The target is a restriction endonuclease type IV Mrr domain-containing protein from Prevotella.

Target sequence: MQIIFNSGWFEYEVAQMVSKWKYAKEIWLNTIYPYNNKYPKNEIDIIVNTGYKLIMIECKTQIYDNTDIDKFNTAVKNYGGLGSKALFITDAKMKPEAIEKCSDNHILSFSMKDFENRQSAQESLFQLLDKELFYINTK

Starting nanobody, numbered sequentially along the chain: QVQLQESGGGLVQAGGSLRLSCAVSGILIDDAHMYWYRQAPGKQRELVAIIQGTGVPSYADSAKGRFTISRDNTKNTVYLQMDNLKPEDTAVYYCNASFLNQRYWGQGTQVTVSS

Co-folded model of the target and the binder:
Amino acid sequence: MQIIFNSGWFEYEVAQMVSKWKYAKEIWLNTIYPYNNKYPKNEIDIIVNTGYKLIMIECKTQIYDNTDIDKFNTAVKNYGGLGSKALFITDAKMKPEAIEKCSDNHILSFSMKDFENRQSAQESLFQLLDKELFYINTK
Amino acid sequence: QVQLQESGGGLVQAGGSLRLSCAVSGILIDDAHMYWYRQAPGKQRELVAIIQGTGVPSYADSAKGRFTISRDNTKNTVYLQMDNLKPEDTAVYYCNASFLNQRYWGQGTQVTVSS
Repeated sequence: MQIIFNSGWFEYEVAQMVSKWKYAKEIWLNTIYPYNNKYPKNEIDIIVNTGYKLIMIECKTQIYDNTDIDKFNTAVKNYGGLGSKALFITDAKMKPEAIEKCSDNHILSFSMKDFENRQSAQESLFQLLDKELFYINTK
Repeated sequence: QVQLQESGGGLVQAGGSLRLSCAVSGILIDDAHMYWYRQAPGKQRELVAIIQGTGVPSYADSAKGRFTISRDNTKNTVYLQMDNLKPEDTAVYYCNASFLNQRYWGQGTQVTVSS
């Protein structure tokens, strides 16, 4: 049995998926450029520039508790600001308390495990991102 | 104006069933996360179930296996099917929408489960 423990695989998969979204003008992957030949030191896994706002994405393969959301919320406040939006993406089922905590902190939440396959997950993710861009542009 | 109106509460014997409805106007329910909460007298409001804008449901531990959240997008209505009710399920049940950084609340519907 081969066991591969690499959180970079999920971050890369999410980045490739989001790169296909038609409003993703630029994508920055801080985990691709190692700091001093180690894993990158950054607080945000993926940053998507739409030309109107930044979408800051945290990728987690597992959710052990709500502290992952708290850490991400803090990082968003440090990098973000007006004109940014946070997205928490996981490859695990989210407990309702985690979804509620994301809602309360104005973080979009998305689980790949809620869908039958990666194609249907991608379609739903693009619909979510489209809606986020539309509603902000009408305000 | 976003408005949420719950219905379907009432008095029911333990072991019985009720179906709660939440009729929503002013937003489309698939653009929001829709929640059911409940609050018993003297207790904190507690989360019961969520149906995400994507249609994916999620349940608090107290609701798993007994309650089912669902929706009908053509009627813009969210439901909570409650089965095998127990006296501890007695509470006011509230519908809530999370939409555009705001939370919108209904007025609540009373559910009373007698032993």

All structures and effects on binding here are computed, not measured, and reflect how a prediction model rates the interface.

## Position 58

The first candidate, p.Ser58Tyr in CDR2, is inferior to the starting design by the score. Serine rests on target Pro96; tyrosine adds target Met94 and Ile99 and hydrogen-bonds to target Asp114. However, binder Thr54 leaves target Phe115, suggesting that the ring disturbs the loop's fit.

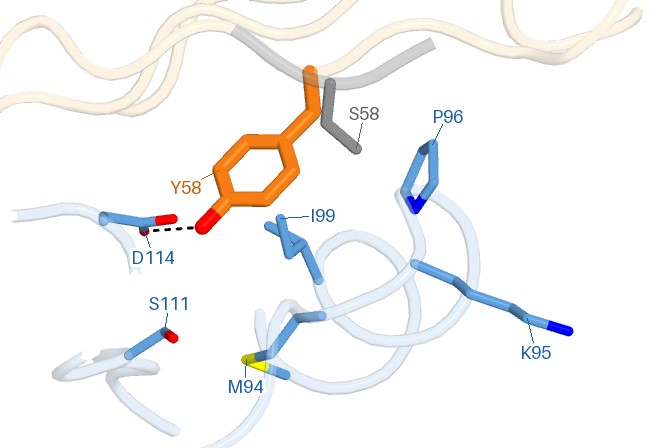
p.Ser58Tyr near target Met94, Pro96, Ile99 and Asp114, with the old side chain gray, the new one orange and target residues blue. Dashes in these pictures mark polar contacts in a single prediction; the text follows the consensus of the predictions, so the two can differ.

## Position 102

In CDR3, p.Gln102Arg is computed to be neutral. Neither side chain keeps a steady hold on the target, so the added charge apparently has no partner.

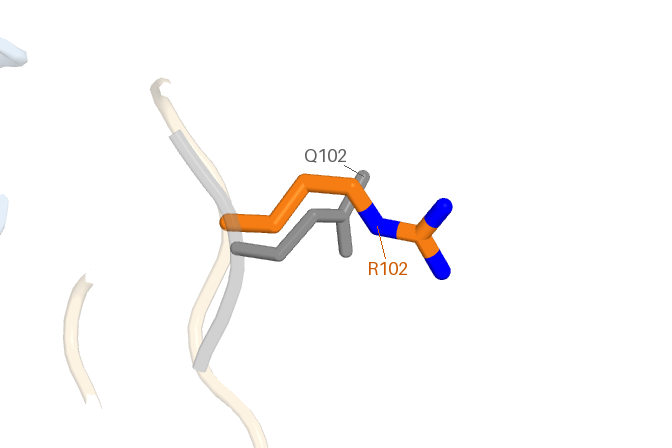
p.Gln102Arg, with no target residue close enough to draw.

## Positions 58 and 59

Together, p.Ser58Gly and p.Tyr59Asp leave the score about level. Glycine loosens the contact with target Pro96, which position 59 only grazes either way. Binder Leu47 and Asp61 reach target Glu97, but Asp61's backbone hydrogen bond comes with like charges close together, so gains and costs may cancel.

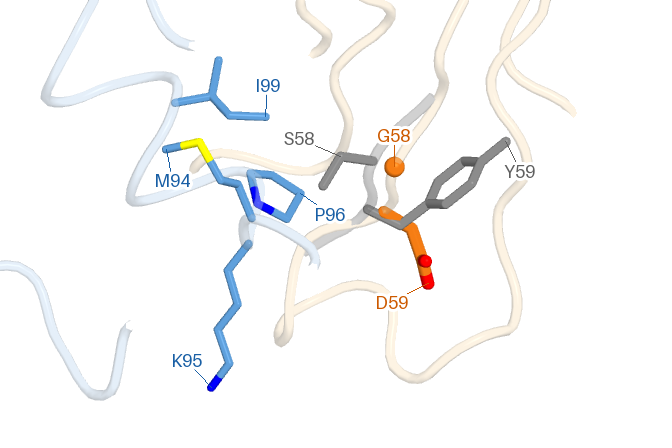
p.Ser58Gly and p.Tyr59Asp near target Pro96 and Ile99.

## Position 100

The calculation is indifferent to p.Leu100Trp in CDR3. Tryptophan keeps leucine's contact with target Tyr135 and adds target Glu132, but the extra surface brings no predicted benefit.

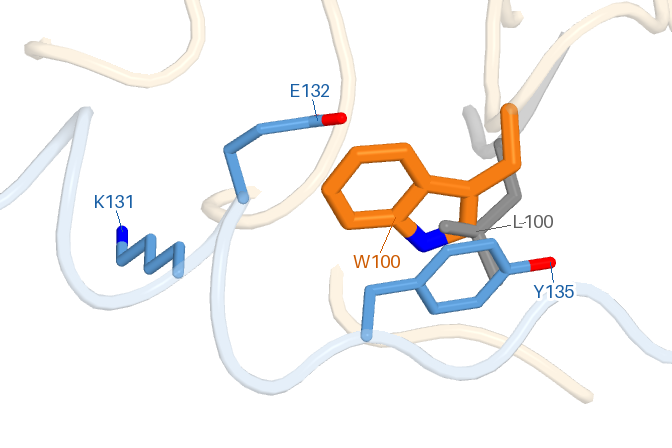
p.Leu100Trp beside target Glu132 and Tyr135.

## Position 35

The CDR1 substitution p.Tyr35Phe is favored by the calculation and becomes the best design so far. Tyrosine lies against target Glu100 and hydrogen-bonds to target Ser103; phenylalanine packs against both. A partly buried hydroxyl must repay the cost of shedding water, and this one may not.

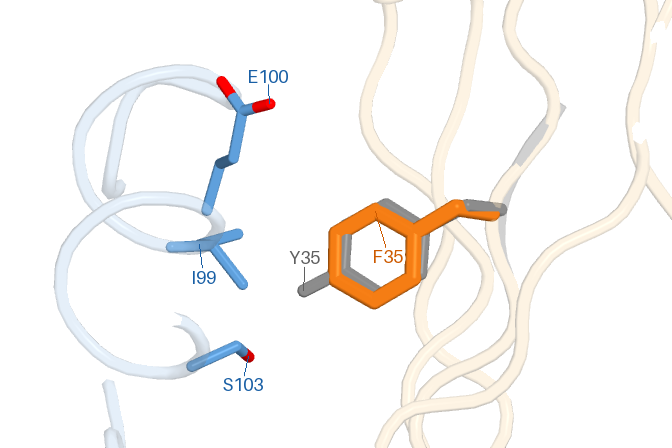
p.Tyr35Phe beside target Glu100 and Ser103.

## Position 52

Against that design, p.Gln52Ile in CDR2 is computed to be unfavorable. Glutamine skims target Ile99, Ser109 and Asp114, while isoleucine settles on Ile99 alone. These partly polar surroundings may suit a flexible amide better.

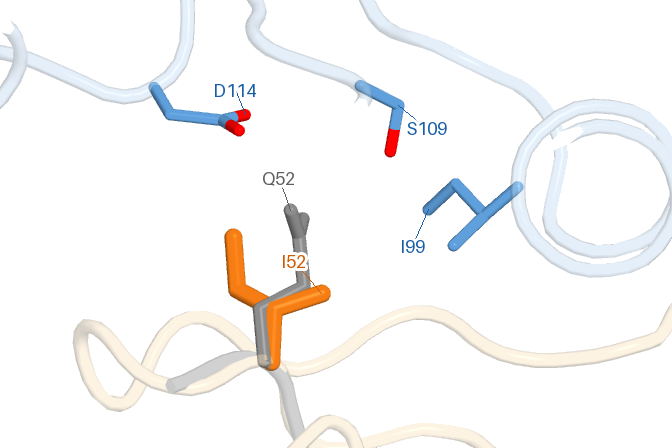
p.Gln52Ile near target Ile99, Ser109 and Asp114.

## Positions 50 and 101

Combining p.Ile50Asp in CDR2 with p.Asn101Arg in CDR3 is strongly disfavored by the calculation. Aspartate largely gives up isoleucine's packing on target Pro96 and Ile99. Arginine trades asparagine's hydrogen bond to target Lys85 and contact with His106 for a bond to target Asn105, close to the positive Lys77.

The pose shifts, and despite new hydrogen bonds, binder Phe35 and Leu47 leave target Glu100 and binder Asp31 loses its salt bridge. Either substitution could be responsible.

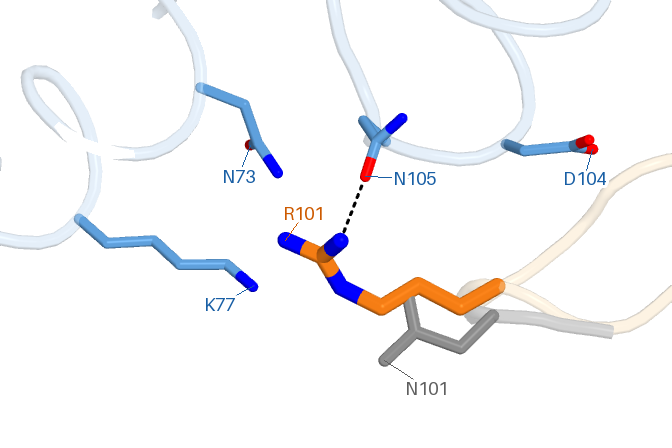
p.Asn101Arg near target Lys77 and Asn105, with the old binder laid onto the new pose.

## Position 54

With p.Thr54Val in CDR2, the candidate is inferior by the score. Threonine packs against target Phe115, whereas valine merely brushes target Ser124. Contacts also shift elsewhere, with binder Asp31 losing its hydrogen bond to target Tyr135. The two side chains are similar in shape, so the hydroxyl may help position the loop.

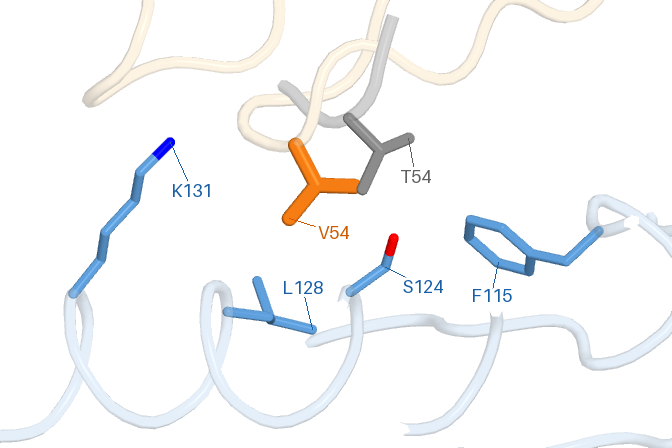
p.Thr54Val near target Phe115 and Ser124.

## Position 56

Also in CDR2, p.Val56Arg is computed to be highly unfavorable. Arginine keeps valine's contact with target Asp114 and adds a salt bridge to it, but approaches target Lys93. Repulsion and bulk plausibly outweigh the new pairing, and binder Asp31 again loses its bond to target Tyr135.

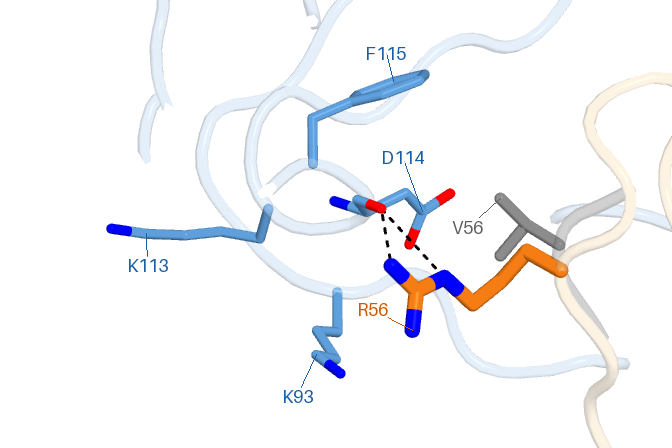
p.Val56Arg near target Lys93 and Asp114.

## Positions 58 and 59

The pair p.Ser58Ile and p.Tyr59Trp is far inferior by the score. Isoleucine extends serine's contact from target Pro96 to Ile99, while tryptophan, like tyrosine, hardly meets the target. Hydrogen bonds appear elsewhere, but binder Asp31's bond to target Tyr135 disappears. Bulk at 58 is a suspect, given the tyrosine result there, although the two effects cannot be separated.

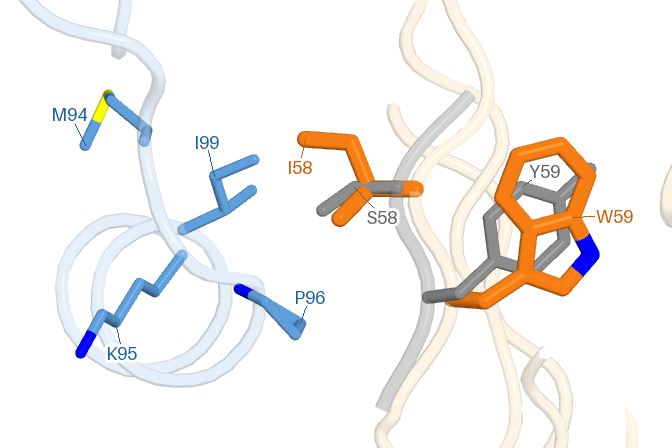
p.Ser58Ile and p.Tyr59Trp near target Pro96 and Ile99.

## Position 30

In CDR1, p.Asp30Gln is computed to make little difference. Both residues hydrogen-bond to target Lys131 through their backbone, which probably explains the tolerance.

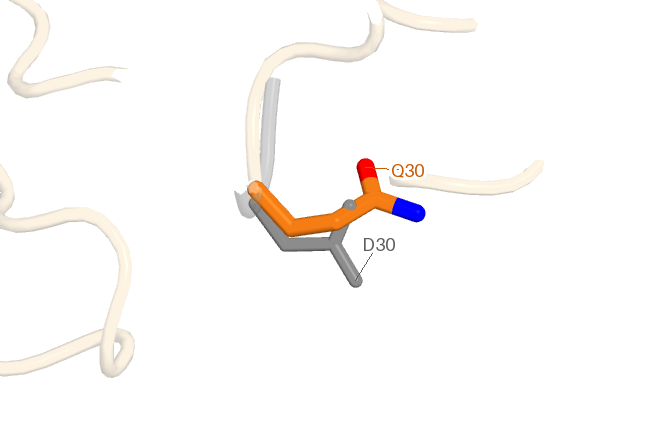
p.Asp30Gln, with no target residue close enough to draw.

## Position 35

The calculation disfavors p.Phe35Leu. Phenylalanine's packing on target Glu100 and Ser103 vanishes, and leucine finds no lasting replacement. The site seems to need the reach and flat face of a ring, beyond simple hydrophobicity.

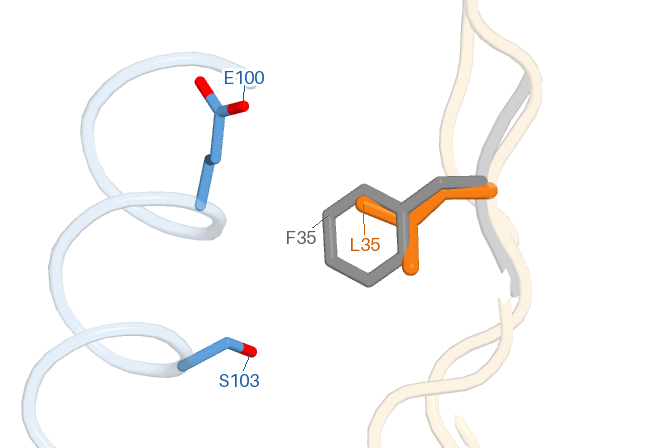
p.Phe35Leu near target Glu100 and Ser103.

## Position 59

On its own, p.Tyr59Glu is on a par with the best design so far by the score. Both side chains only graze target Pro96, so this position probably contributes little.

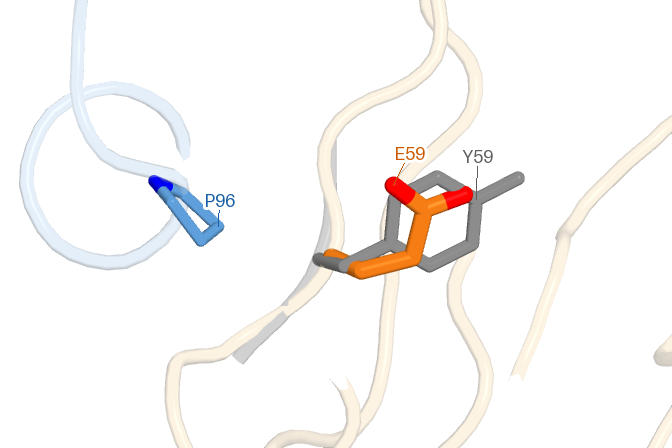
p.Tyr59Glu near target Pro96.

## Positions 31 and 100

The candidate with p.Asp31Asn in CDR1 and p.Leu100Gln in CDR3 is superior by the score, and both substitutions carry forward alongside Phe35. Asparagine gives up aspartate's salt bridge to target Lys131 and hydrogen bond to Tyr135, yet packs against both. Glutamine retains leucine's contact with target Tyr135, adds Ile136 and bonds through its backbone to target Lys85.

Binder Asn101 also gains a backbone hydrogen bond to target His106. CDR3 may be better seated, but neither substitution can be credited alone.

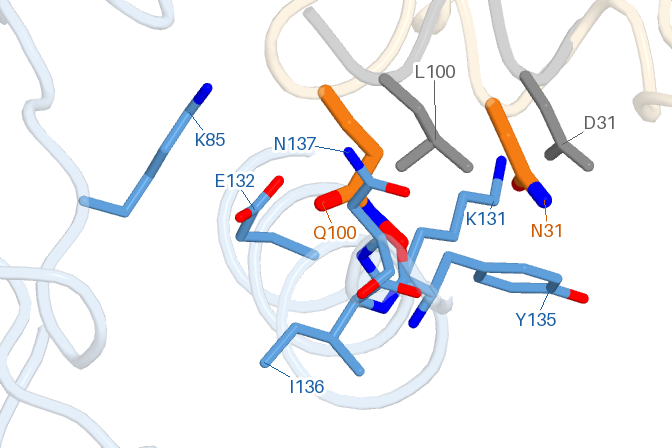
p.Asp31Asn and p.Leu100Gln near target Lys85, Lys131, Tyr135 and Ile136.

## Position 33

Adding p.His33Asn in CDR1 is computed to be favorable, making this the best design so far. Histidine sits loosely by target Ile99, Ser103 and Ser109, while asparagine hydrogen-bonds to Ser103. The smaller amide may also let the loop settle: binder Leu28 now meets target Ile136 and Thr138, and binder Asn31 bonds to the backbone of target Ile136.

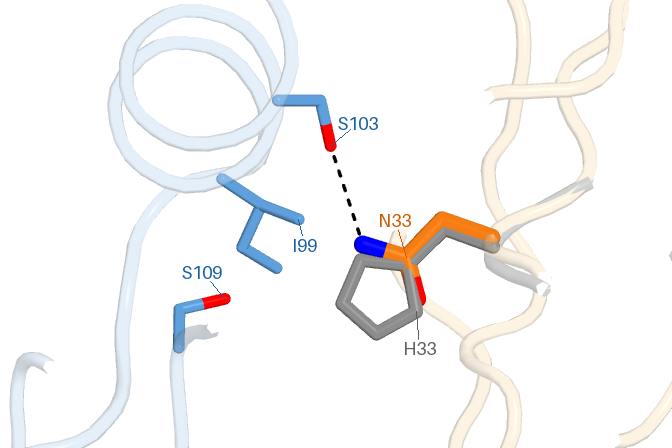
p.His33Asn near target Ile99, Ser103 and Ser109.

## Position 31

The score is essentially unchanged by p.Asn31Glu. Glutamate preserves asparagine's contact with target Lys131 and its bond to the target Ile136 backbone, and adds packing on target Tyr135. Gains and losses elsewhere seem to balance, and a negative charge here offers no evident advantage.

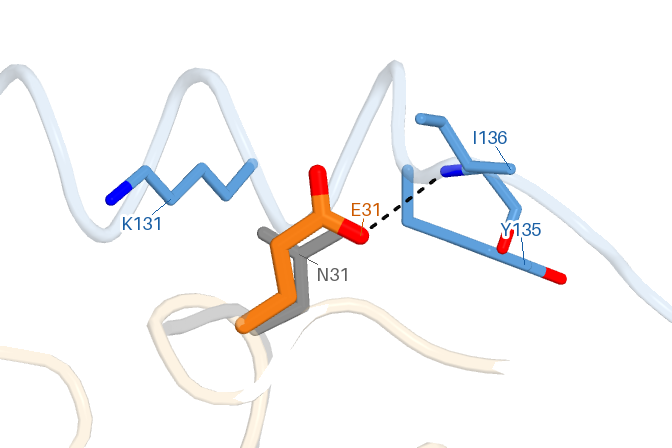
p.Asn31Glu beside target Lys131, Tyr135 and Ile136.

## Position 28

In CDR1, p.Leu28Arg is neither favored nor disfavored by the calculation. Arginine abandons leucine's packing on target Ile136 and Thr138, and binder Asn31 loses its bond to target Ile136. These peripheral contacts appear dispensable.

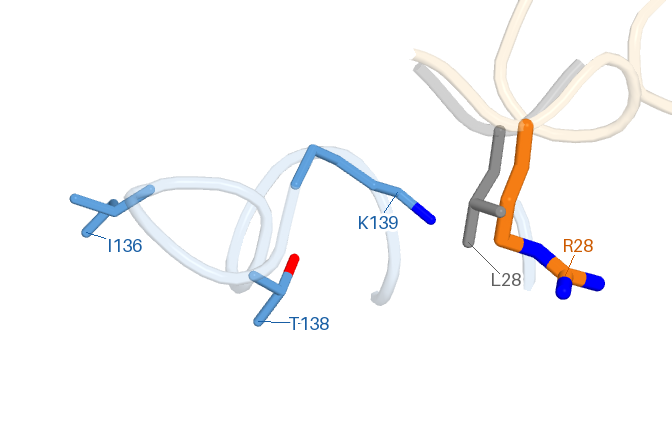
p.Leu28Arg near target Ile136 and Thr138.

## Position 26

The CDR1 substitution p.Gly26Asn is computed to be neutral. Glycine lightly touches target Asn137 and Thr138, while asparagine makes no stable contact. Binder Leu28 also loses its packing, again suggesting that this edge matters little.

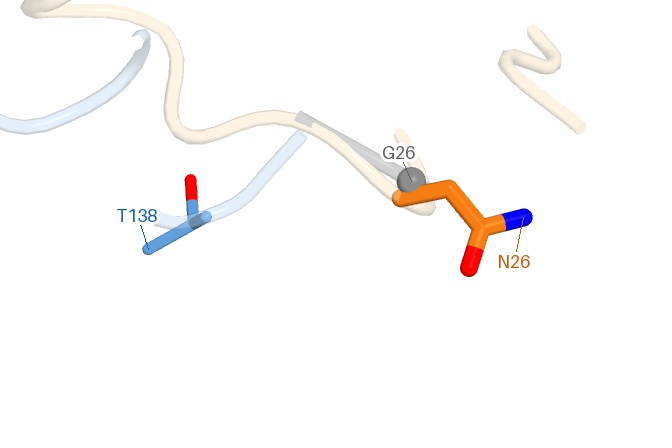
p.Gly26Asn near target Thr138.

## The resulting design

The best design overall carries p.Asp31Asn, p.His33Asn, p.Tyr35Phe and p.Leu100Gln. It is far superior to the start by the score, and its interface is predicted with confidence.

Final sequence: QVQLQESGGGLVQAGGSLRLSCAVSGILIDNANMFWYRQAPGKQRELVAIIQGTGVPSYADSAKGRFTISRDNTKNTVYLQMDNLKPEDTAVYYCNASFQNQRYWGQGTQVTVSS

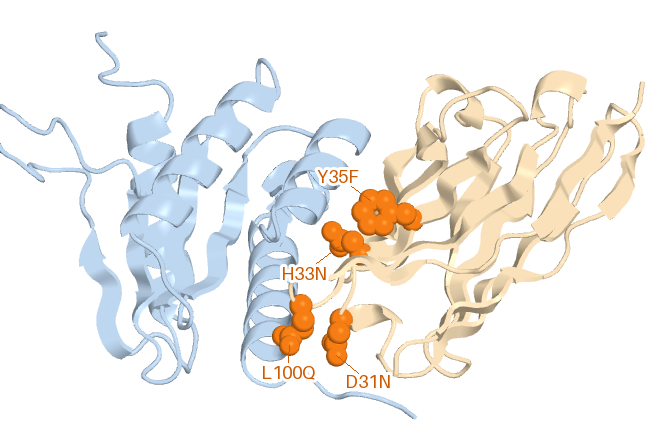
The final complex, with the target pale blue, the binder pale orange and the changed side chains as orange spheres.

## What the target wants

The predictions favor a close fit to the target helix bearing Pro96, Ile99, Glu100 and Ser103. On the binder, that means a ring without a hydroxyl at 35, a compact amide at 33 and probably a hydrophobic residue at 50. Framework Tyr37 and Leu47 also contact this helix, though neither is varied.

In CDR2, the predictions favor keeping Gln52, Thr54 and Val56, with a small residue at 58. Toward target Lys131 and Tyr135, they favor binder Asn31 and Gln100 as a pair, with glutamate also accepted at 31. Binder Phe99 rests on target Tyr135, binder Asn101 bonds to target Lys85 and His106, and binder Arg103 pairs with target Asp104. Binder positions 26, 28, 30, 59 and 102 tolerate the single substitutions tried.

The likely things to avoid are bulk at 58, charge against the hydrophobic Pro96 and Ile99 patch, and arginines that approach target lysines. An extra contact, even a salt bridge, does not by itself improve predicted binding.